Designing a nanobody against ferrous iron transport protein A

The target is ferrous iron transport protein A from Celerinatantimonas, a small protein of a bacterial iron uptake system. The site lies on its strands and neighbouring loops. All structures and outcomes here come from computation, not measurement.

Target sequence: MTNQATQTGAPQTIKQMQLGNQAVIIKINGTFQQIQRIQMLGLRKGGHIKVVHGPGRRGAVVQSGGARIALGKEIIEQIEVTPINVQEDQTR

Starting nanobody: QVQLVETGGGLVQPGGSLRLSCTASGFTVRNNVMTWYRQAPGKQRELVAVILSRTNQTNYTDSVRGRFTISRDNTKNMVYLQMNSLKPEDTAVYYCNVVTSDSWGQGTQVTVSS

Predicted starting complex, target first:
Amino acid sequence: MTNQATQTGAPQTIKQMQLGNQAVIIKINGTFQQIQRIQMLGLRKGGHIKVVHGPGRRGAVVQSGGARIALGKEIIEQIEVTPINVQEDQTR
Amino acid sequence: QVQLVETGGGLVQPGGSLRLSCTASGFTVRNNVMTWYRQAPGKQRELVAVILSRTNQTNYTDSVRGRFTISRDNTKNMVYLQMNSLKPEDTAVYYCNVVTSDSWGQGTQVTVSS
Repeated sequence: MTNQATQTGAPQTIKQMQLGNQAVIIKINGTFQQIQRIQMLGLRKGGHIKVVHGPGRRGAVVQSGGARIALGKEIIEQIEVTPINVQEDQTR
Repeated sequence: QVQLVETGGGLVQPGGSLRLSCTASGFTVRNNVMTWYRQAPGKQRELVAVILSRTNQTNYTDSVRGRFTISRDNTKNMVYLQMNSLKPEDTAVYYCNVVTSDSWGQGTQVTVSS
């Protein structure tokens, strides 16, 4: 697939990222308690993350602000993101 | 307190252009990720465009890429959405927001119709 895979009109989430991709968190879905737990891990709307493991059936590990945070399979579907283009080389 | 006021919507023919404005107060747009969303009747609100803090990197949903441009003016604390080559499917209420806010303004209606 060469196109975005968010076919049902659903926004992109961590589950749809690839290993090594970076993104900004746009929205955190879930119950109030789930959202608080995610925020206590250091993940908040506007925060930058990089996928350092997964995503997969067991979830993903993201890097945020120098910390590595393990996220379960349910949580990676709840965190909506927008991609960050990595800094391009400066040869031009 | 955070406030966002959208203006600039209207009725326009297909192929036309509009520029939406968003006036922010209670925070600075310079230091924040700013977004435009839209909601057509009977549909869920969808992300249209994002402008990231610091680098001014922009991202767009596929249906508007190449036609819409998000920008900001840090001295006026404003965000803009320039919409070119408008199509009937762009008809919606458009909302500006800062990524950290769960509150939405009234939005501005854009109607693209012959």

Residues are numbered sequentially along each chain, not by an antibody scheme. At the start, the binder's CDR2 loop meets target Val24 and the stretch from Thr82 to Asn85, while CDR3 meets target Ile26 and Lys45. Each mutant is built on and compared with the best design so far, called the template.

1. In CDR2, binder Gln57 hydrogen-bonds to the backbone of target Pro83 and Asn85 and rests against Ile84. What does the edit Gln57 to His do? Result: The mutant ranks far worse, with no reliable pose. Histidine can form hydrogen bonds, but its shorter, stiffer side chain probably cannot reach the same backbone groups.

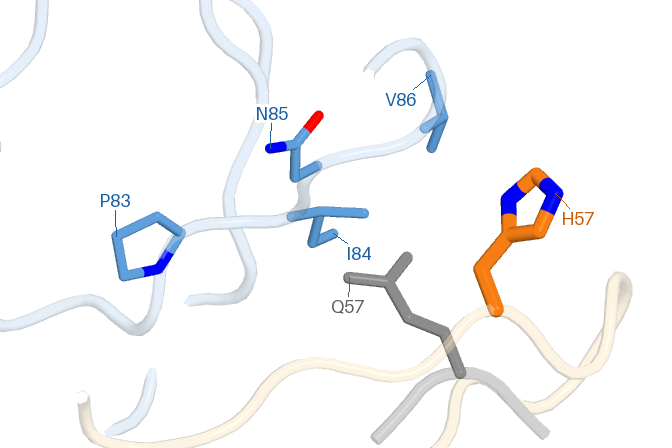
Gln57 to His near target Pro83 to Val86, with the old side chain gray, the new one orange and target residues blue. These views use one predicted model apiece and draw its polar contacts as dashes; the description keeps to bonds found in a majority of the models.

2. How does Gln57 to Phe fare at the same position, beside target Pro83, Ile84 and Asn85? Result: By the model, this mutant is far less likely to bind, and its placement is uncertain. A phenyl ring might cover Ile84, but it has no polar atoms to replace the amide's hydrogen bonds.

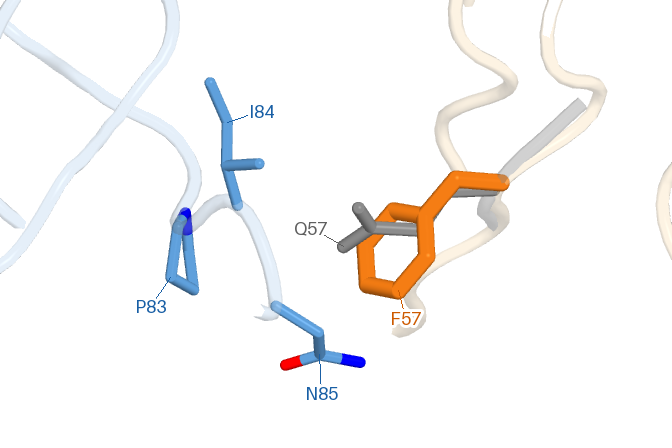
Gln57 to Phe, with target Pro83, Ile84 and Asn85.

3. What about Gln57 to Gly, which removes the side chain touching those three target residues? Result: A far weaker binder is expected, again without a dependable pose. Glycine adds no bulk, so crowding cannot explain all three losses; the missing glutamine contacts are the likelier common cause. The starting design remains the template.

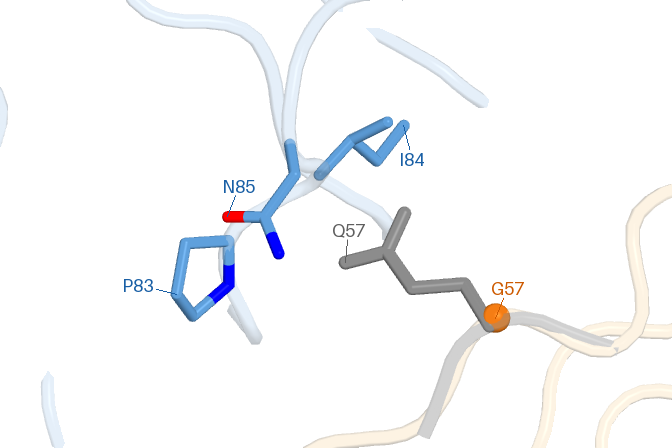
Gln57 to Gly, with target Pro83, Ile84 and Asn85.

4. Binder Val50 in CDR2 grazes target Ile26 and Thr82, and Ser101 in CDR3 grazes Lys45. What follows from Val50 to Gln together with Ser101 to Ile? Result: The pair ranks far worse, and the model cannot place it with confidence. A longer, polar side chain may suit the surface at Ile26 poorly, but either edit could be responsible.

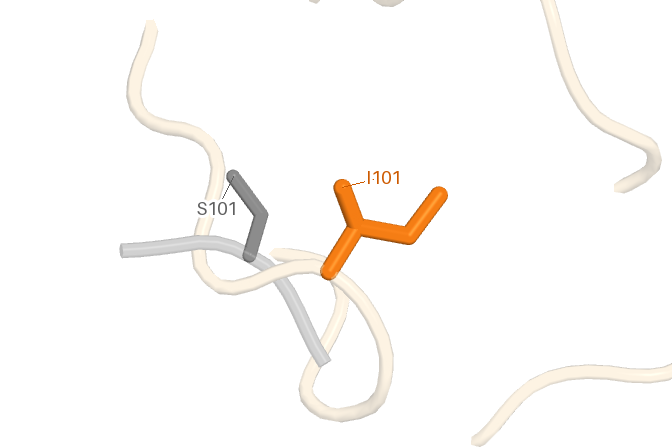
Ser101 to Ile, with no target residue near enough to be drawn.

5. Binder Arg30 in CDR1 has no lasting target contact, while Asn59 in CDR2 hydrogen-bonds to target Thr82 and the backbone of Pro83. How do Arg30 to Tyr and Asn59 to Ser fare together? Result: The mutant ranks far better and becomes the template. The pose shifts, with Ser59 bonding to the backbone of target Gly9 and lying against Thr82. Binder Leu47, in the framework, now packs against Pro11 and Ile26, and Val50 against Ile26. The smaller serine may let the surfaces settle closer. Tyr30 makes no lasting contact either, but neither edit is tested alone, so the credit belongs to the pair.

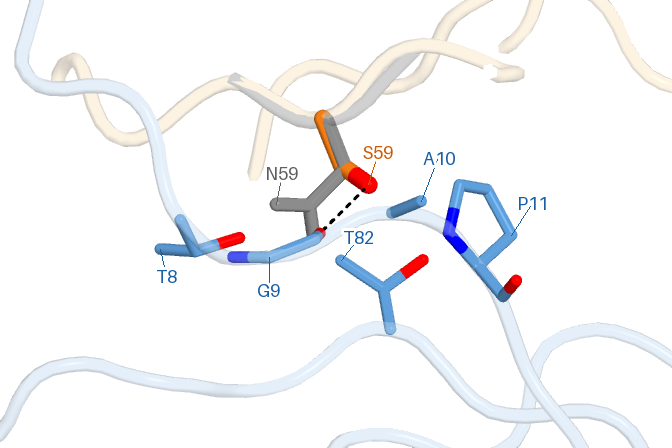
Asn59 to Ser, with target Thr8 to Pro11 and Thr82.

6. Binder Ser59 now touches target Gly9 and Thr82, and Asp102 in CDR3 forms a salt bridge with Lys45. What happens with Ser59 to Tyr plus Asp102 to Gly? Result: Binding is predicted to be far weaker, and no clear pose emerges. Tyrosine may be too large for the serine's space, and glycine has no charge to offer Lys45. Either change could account for the drop.

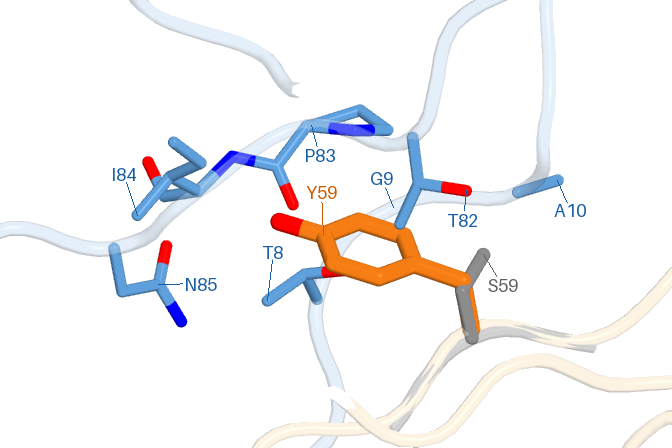
Ser59 to Tyr, with target Thr8 to Ala10 and Thr82 to Asn85.

7. Binder Asn56 in CDR2 lies against target Asn3 and Ala5 and shares a backbone hydrogen bond with Thr6. Val99 in CDR3 packs against target Ile26 and Lys45. What is the effect of Asn56 to Tyr with Val99 to Trp? Result: This mutant ranks far worse. It adopts a different pose, in which Tyr56 has no stable contact and Trp99 meets target Arg37 and Leu41 and bonds to the backbone of Ala70. One or both bulky rings probably do not fit the previous arrangement, and the new contacts fail to compensate.

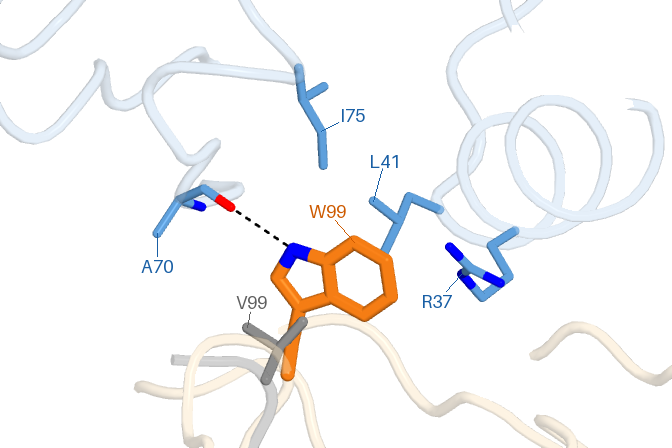
Val99 to Trp, with target Arg37, Leu41, Ala70 and Ile75.

8. In CDR3, binder Thr100 brushes target Lys45, the salt-bridge partner of Asp102. How does Thr100 to Ser combined with Asp102 to Pro compare? Result: The model finds binding far less likely and offers no trustworthy pose. Proline removes the charge and constrains the backbone. Both mutants lacking Asp102 fare badly, which suggests that the salt bridge matters, although each carries a second edit.

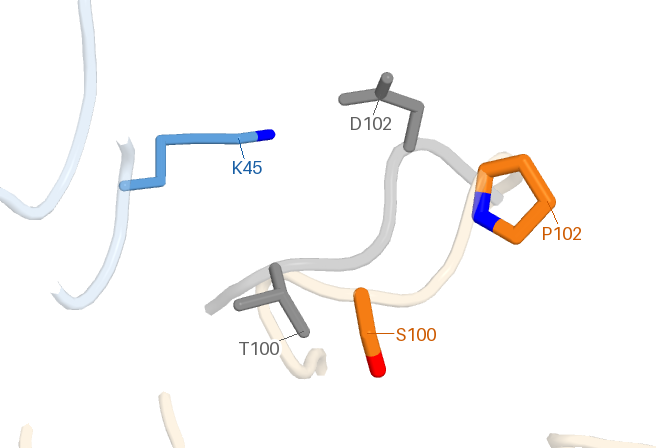
Thr100 to Ser and Asp102 to Pro, with target Lys45.

9. Binder Thr58 in CDR2 uses its backbone to hydrogen-bond with target Thr6 and Thr8. What does Thr58 to Tyr do? Result: It is expected to give a far weaker binder, whose position is unresolved. Tyrosine has the same backbone groups, so the lost bonds are not directly explained; its large, rigid ring may keep the two chains from lining up.

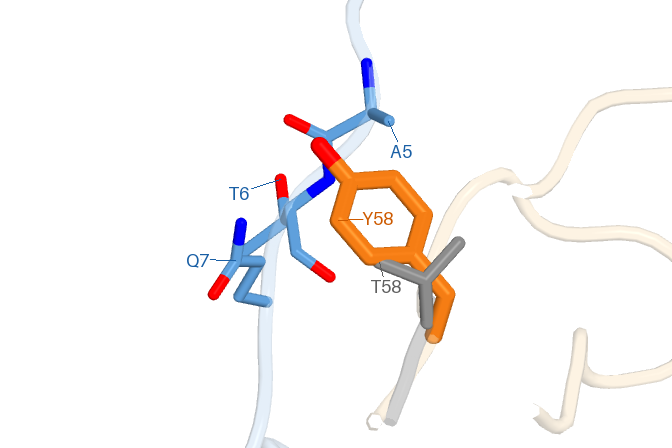
Thr58 to Tyr, with target Ala5, Thr6 and Gln7.

10. Binder Thr55 in CDR2 has no consistent contact with the target. How does Thr55 to Leu fare? Result: The mutant ranks better and is the new template. Leu55 just reaches target Val86. Binder Ser59 trades its packing against Thr82 for a hydrogen bond to it, and Leu47 loses touch with Ile26. A longer hydrophobic side chain plausibly suits Val86, though so light a contact may not explain the whole gain.

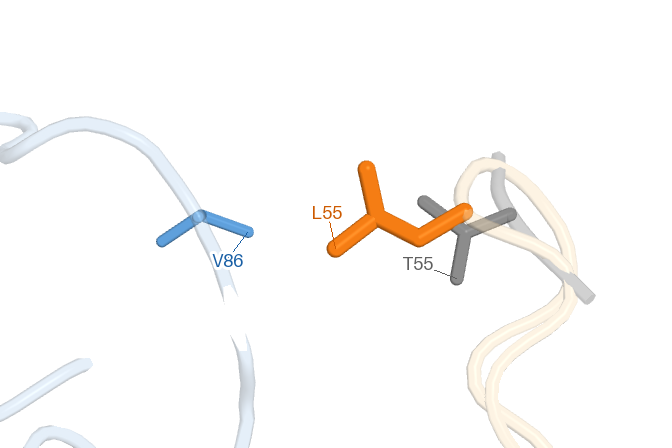
Thr55 to Leu, with target Val86.

11. Binder Ser59 now hydrogen-bonds to target Thr82 and the backbone of Gly9, and sits against Pro11. What comes of Ser59 to Leu? Result: By the model, the mutant is far less likely to bind, and it cannot be placed reliably. Leucine adds bulk and lacks the hydroxyl. Together with the asparagine and tyrosine variants, this suggests a tight spot suited to a small polar residue.

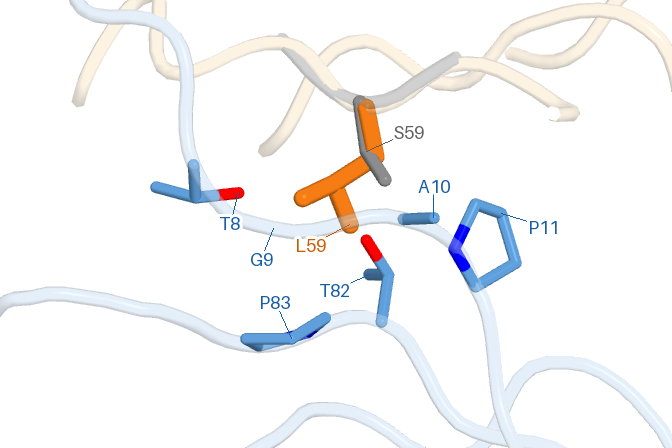
Ser59 to Leu, with target Thr8 to Pro11, Thr82 and Pro83.

12. Binder Leu52 in CDR2 packs against target Ile84, and Thr100 lightly touches Lys45. What happens with Leu52 to Gly and Thr100 to Ala? Result: The pair ranks far worse, leaving the pose uncertain. Glycine gives up the hydrophobic contact with Ile84 and may loosen the loop. That is a plausible cause, but the alanine's part cannot be separated.

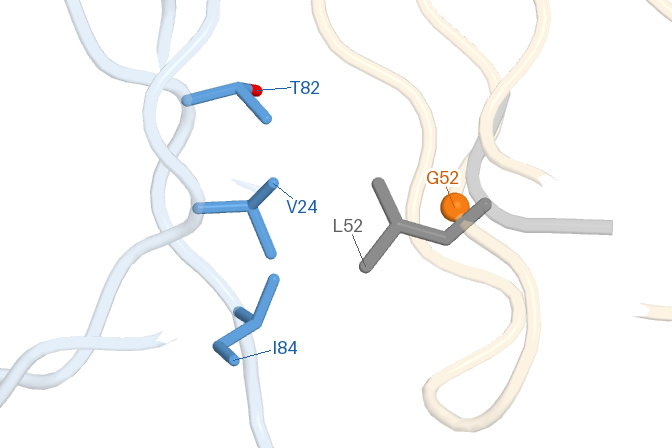
Leu52 to Gly, with target Val24, Thr82 and Ile84.

13. Binder Val50 packs against target Ile26 and Thr82. Asn56 bonds to the backbones of target Asn3 and Thr6 and touches Ala5. How do Val50 to Ile and Asn56 to Thr fare? Result: A far weaker binder is predicted, with no convincing pose. Isoleucine's extra carbon may crowd a snug contact, or threonine may miss the bond to Asn3. Even conservative edits can be costly in combination.

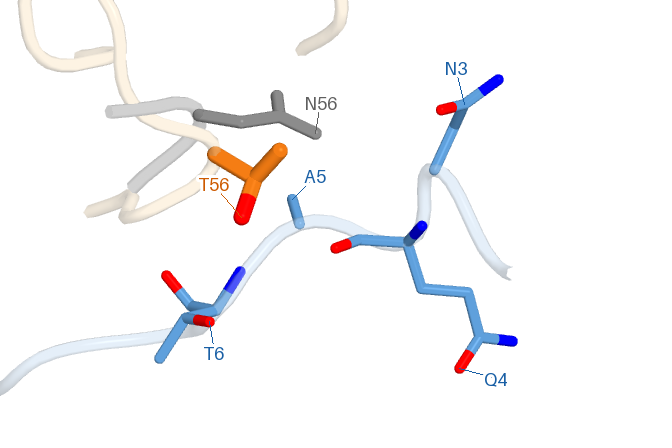
Asn56 to Thr, with target Asn3 to Thr6.

14. The template still has Leu52 against target Ile84. What does Leu52 to Val do? Result: This mutant is more likely to bind, by the model, and takes over as the template. Val52 keeps the contact with Ile84. Binder Leu55 now reaches Ile84 too, Val33 in CDR1 meets target Val24, and Ser59 adds a hydrogen bond to Thr8. Unlike glycine, valine appears to preserve the hydrophobic contact while letting its neighbours approach.

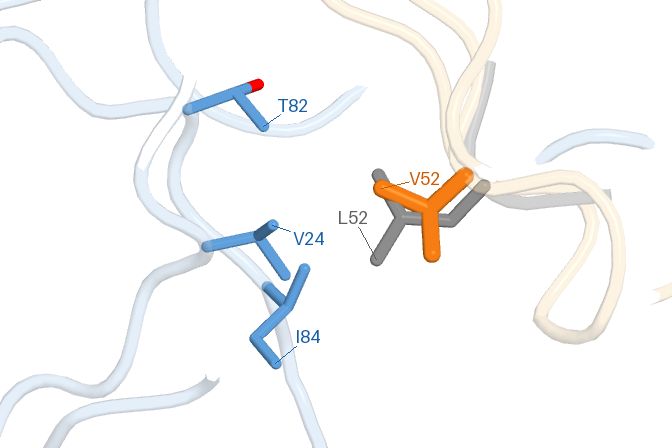
Leu52 to Val, with target Val24, Thr82 and Ile84.

15. Binder Thr58 still makes its backbone hydrogen bonds with target Thr6 and Thr8. What is the effect of Thr58 to Leu? Result: The mutant ranks about the same, so the template keeps threonine. Leu58 retains the backbone bonds and adds a contact with target Ala5, without clear benefit. The position seems to work mainly through its backbone, accepting leucine although tyrosine fares badly in an earlier template.

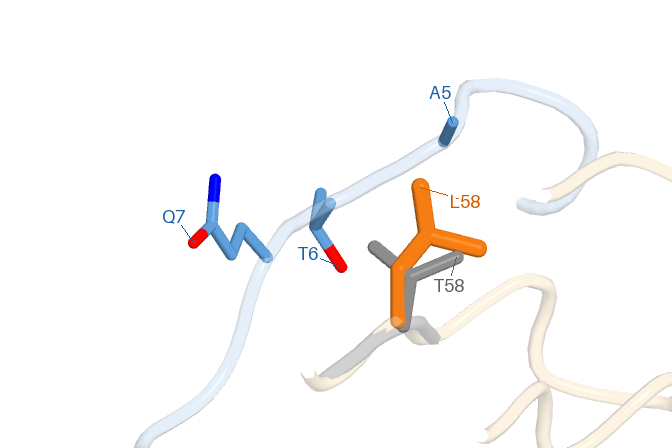
Thr58 to Leu, with target Ala5, Thr6 and Gln7.

16. With binder Val50 resting on target Ile26 and Thr82, how does Val50 to Tyr fare? Result: It is expected to be a far weaker binder and is not kept. Tyr50 packs against target Pro11 and Thr82 and hydrogen-bonds to Thr82, but leaves Ile26. Binder Leu55 loses Val86, and Ser59 loses Pro11 and its bond to Thr8. The ring probably displaces its neighbours, consistent with the poor showing of the paired mutants that also enlarge Val50.

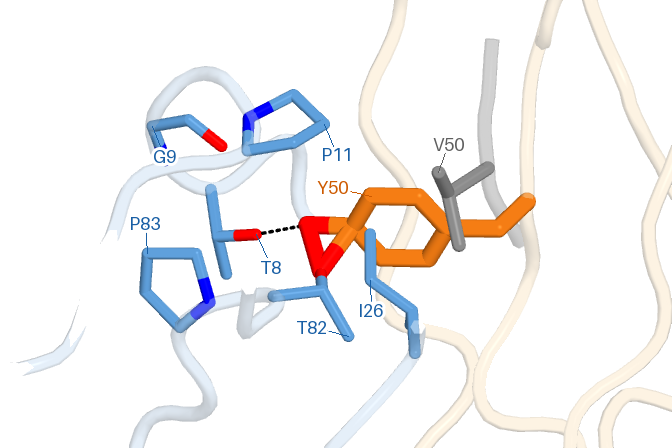
Val50 to Tyr, with target Thr8, Gly9, Pro11, Ile26, Thr82 and Pro83.

The best design overall is mutant 14, which carries Arg30 to Tyr, Leu52 to Val, Thr55 to Leu and Asn59 to Ser. It ranks far better than the start, and its predicted interface is confident.

Final nanobody: QVQLVETGGGLVQPGGSLRLSCTASGFTVYNNVMTWYRQAPGKQRELVAVIVSRLNQTSYTDSVRGRFTISRDNTKNMVYLQMNSLKPEDTAVYYCNVVTSDSWGQGTQVTVSS

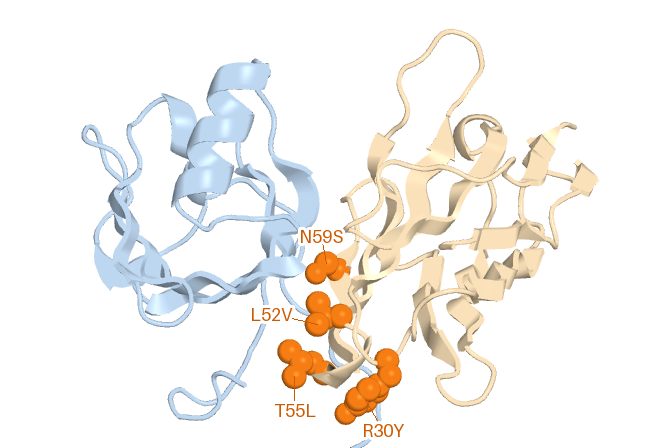
The final complex, with the target pale blue, the binder pale orange and side chains that differ from the start as orange spheres.

The predictions favor a binder whose CDR2 carries most of the interface. Binder positions 56 and 58 pair through their backbones with the target's N-terminal loop at Thr6 and Thr8, and framework Tyr60 rests on Gln7. Position 57 favors glutamine, which in the final design touches Thr8 and bonds to the backbone of Asn85. Position 59 favors a small polar side chain, with serine linking target Thr8, Gly9 and Thr82.

Around these bonds, the model prefers modest hydrophobic side chains on the binder: Val50 against Ile26 and Thr82, Val52 against Ile84, and Leu55 against Ile84 and Val86. Val33 and Leu47 cover target Val24 and Pro11. In CDR3, Val99 against Ile26 and Lys45, and an acidic residue at 102 for Lys45, look worth keeping, though both are changed only in pairs.

The clearest things to avoid are tyrosine at 50 or 58, leucine at 59, and histidine, phenylalanine or glycine at 57. Paired edits also caution against glycine at 52 and large rings at 56, 59 or 99.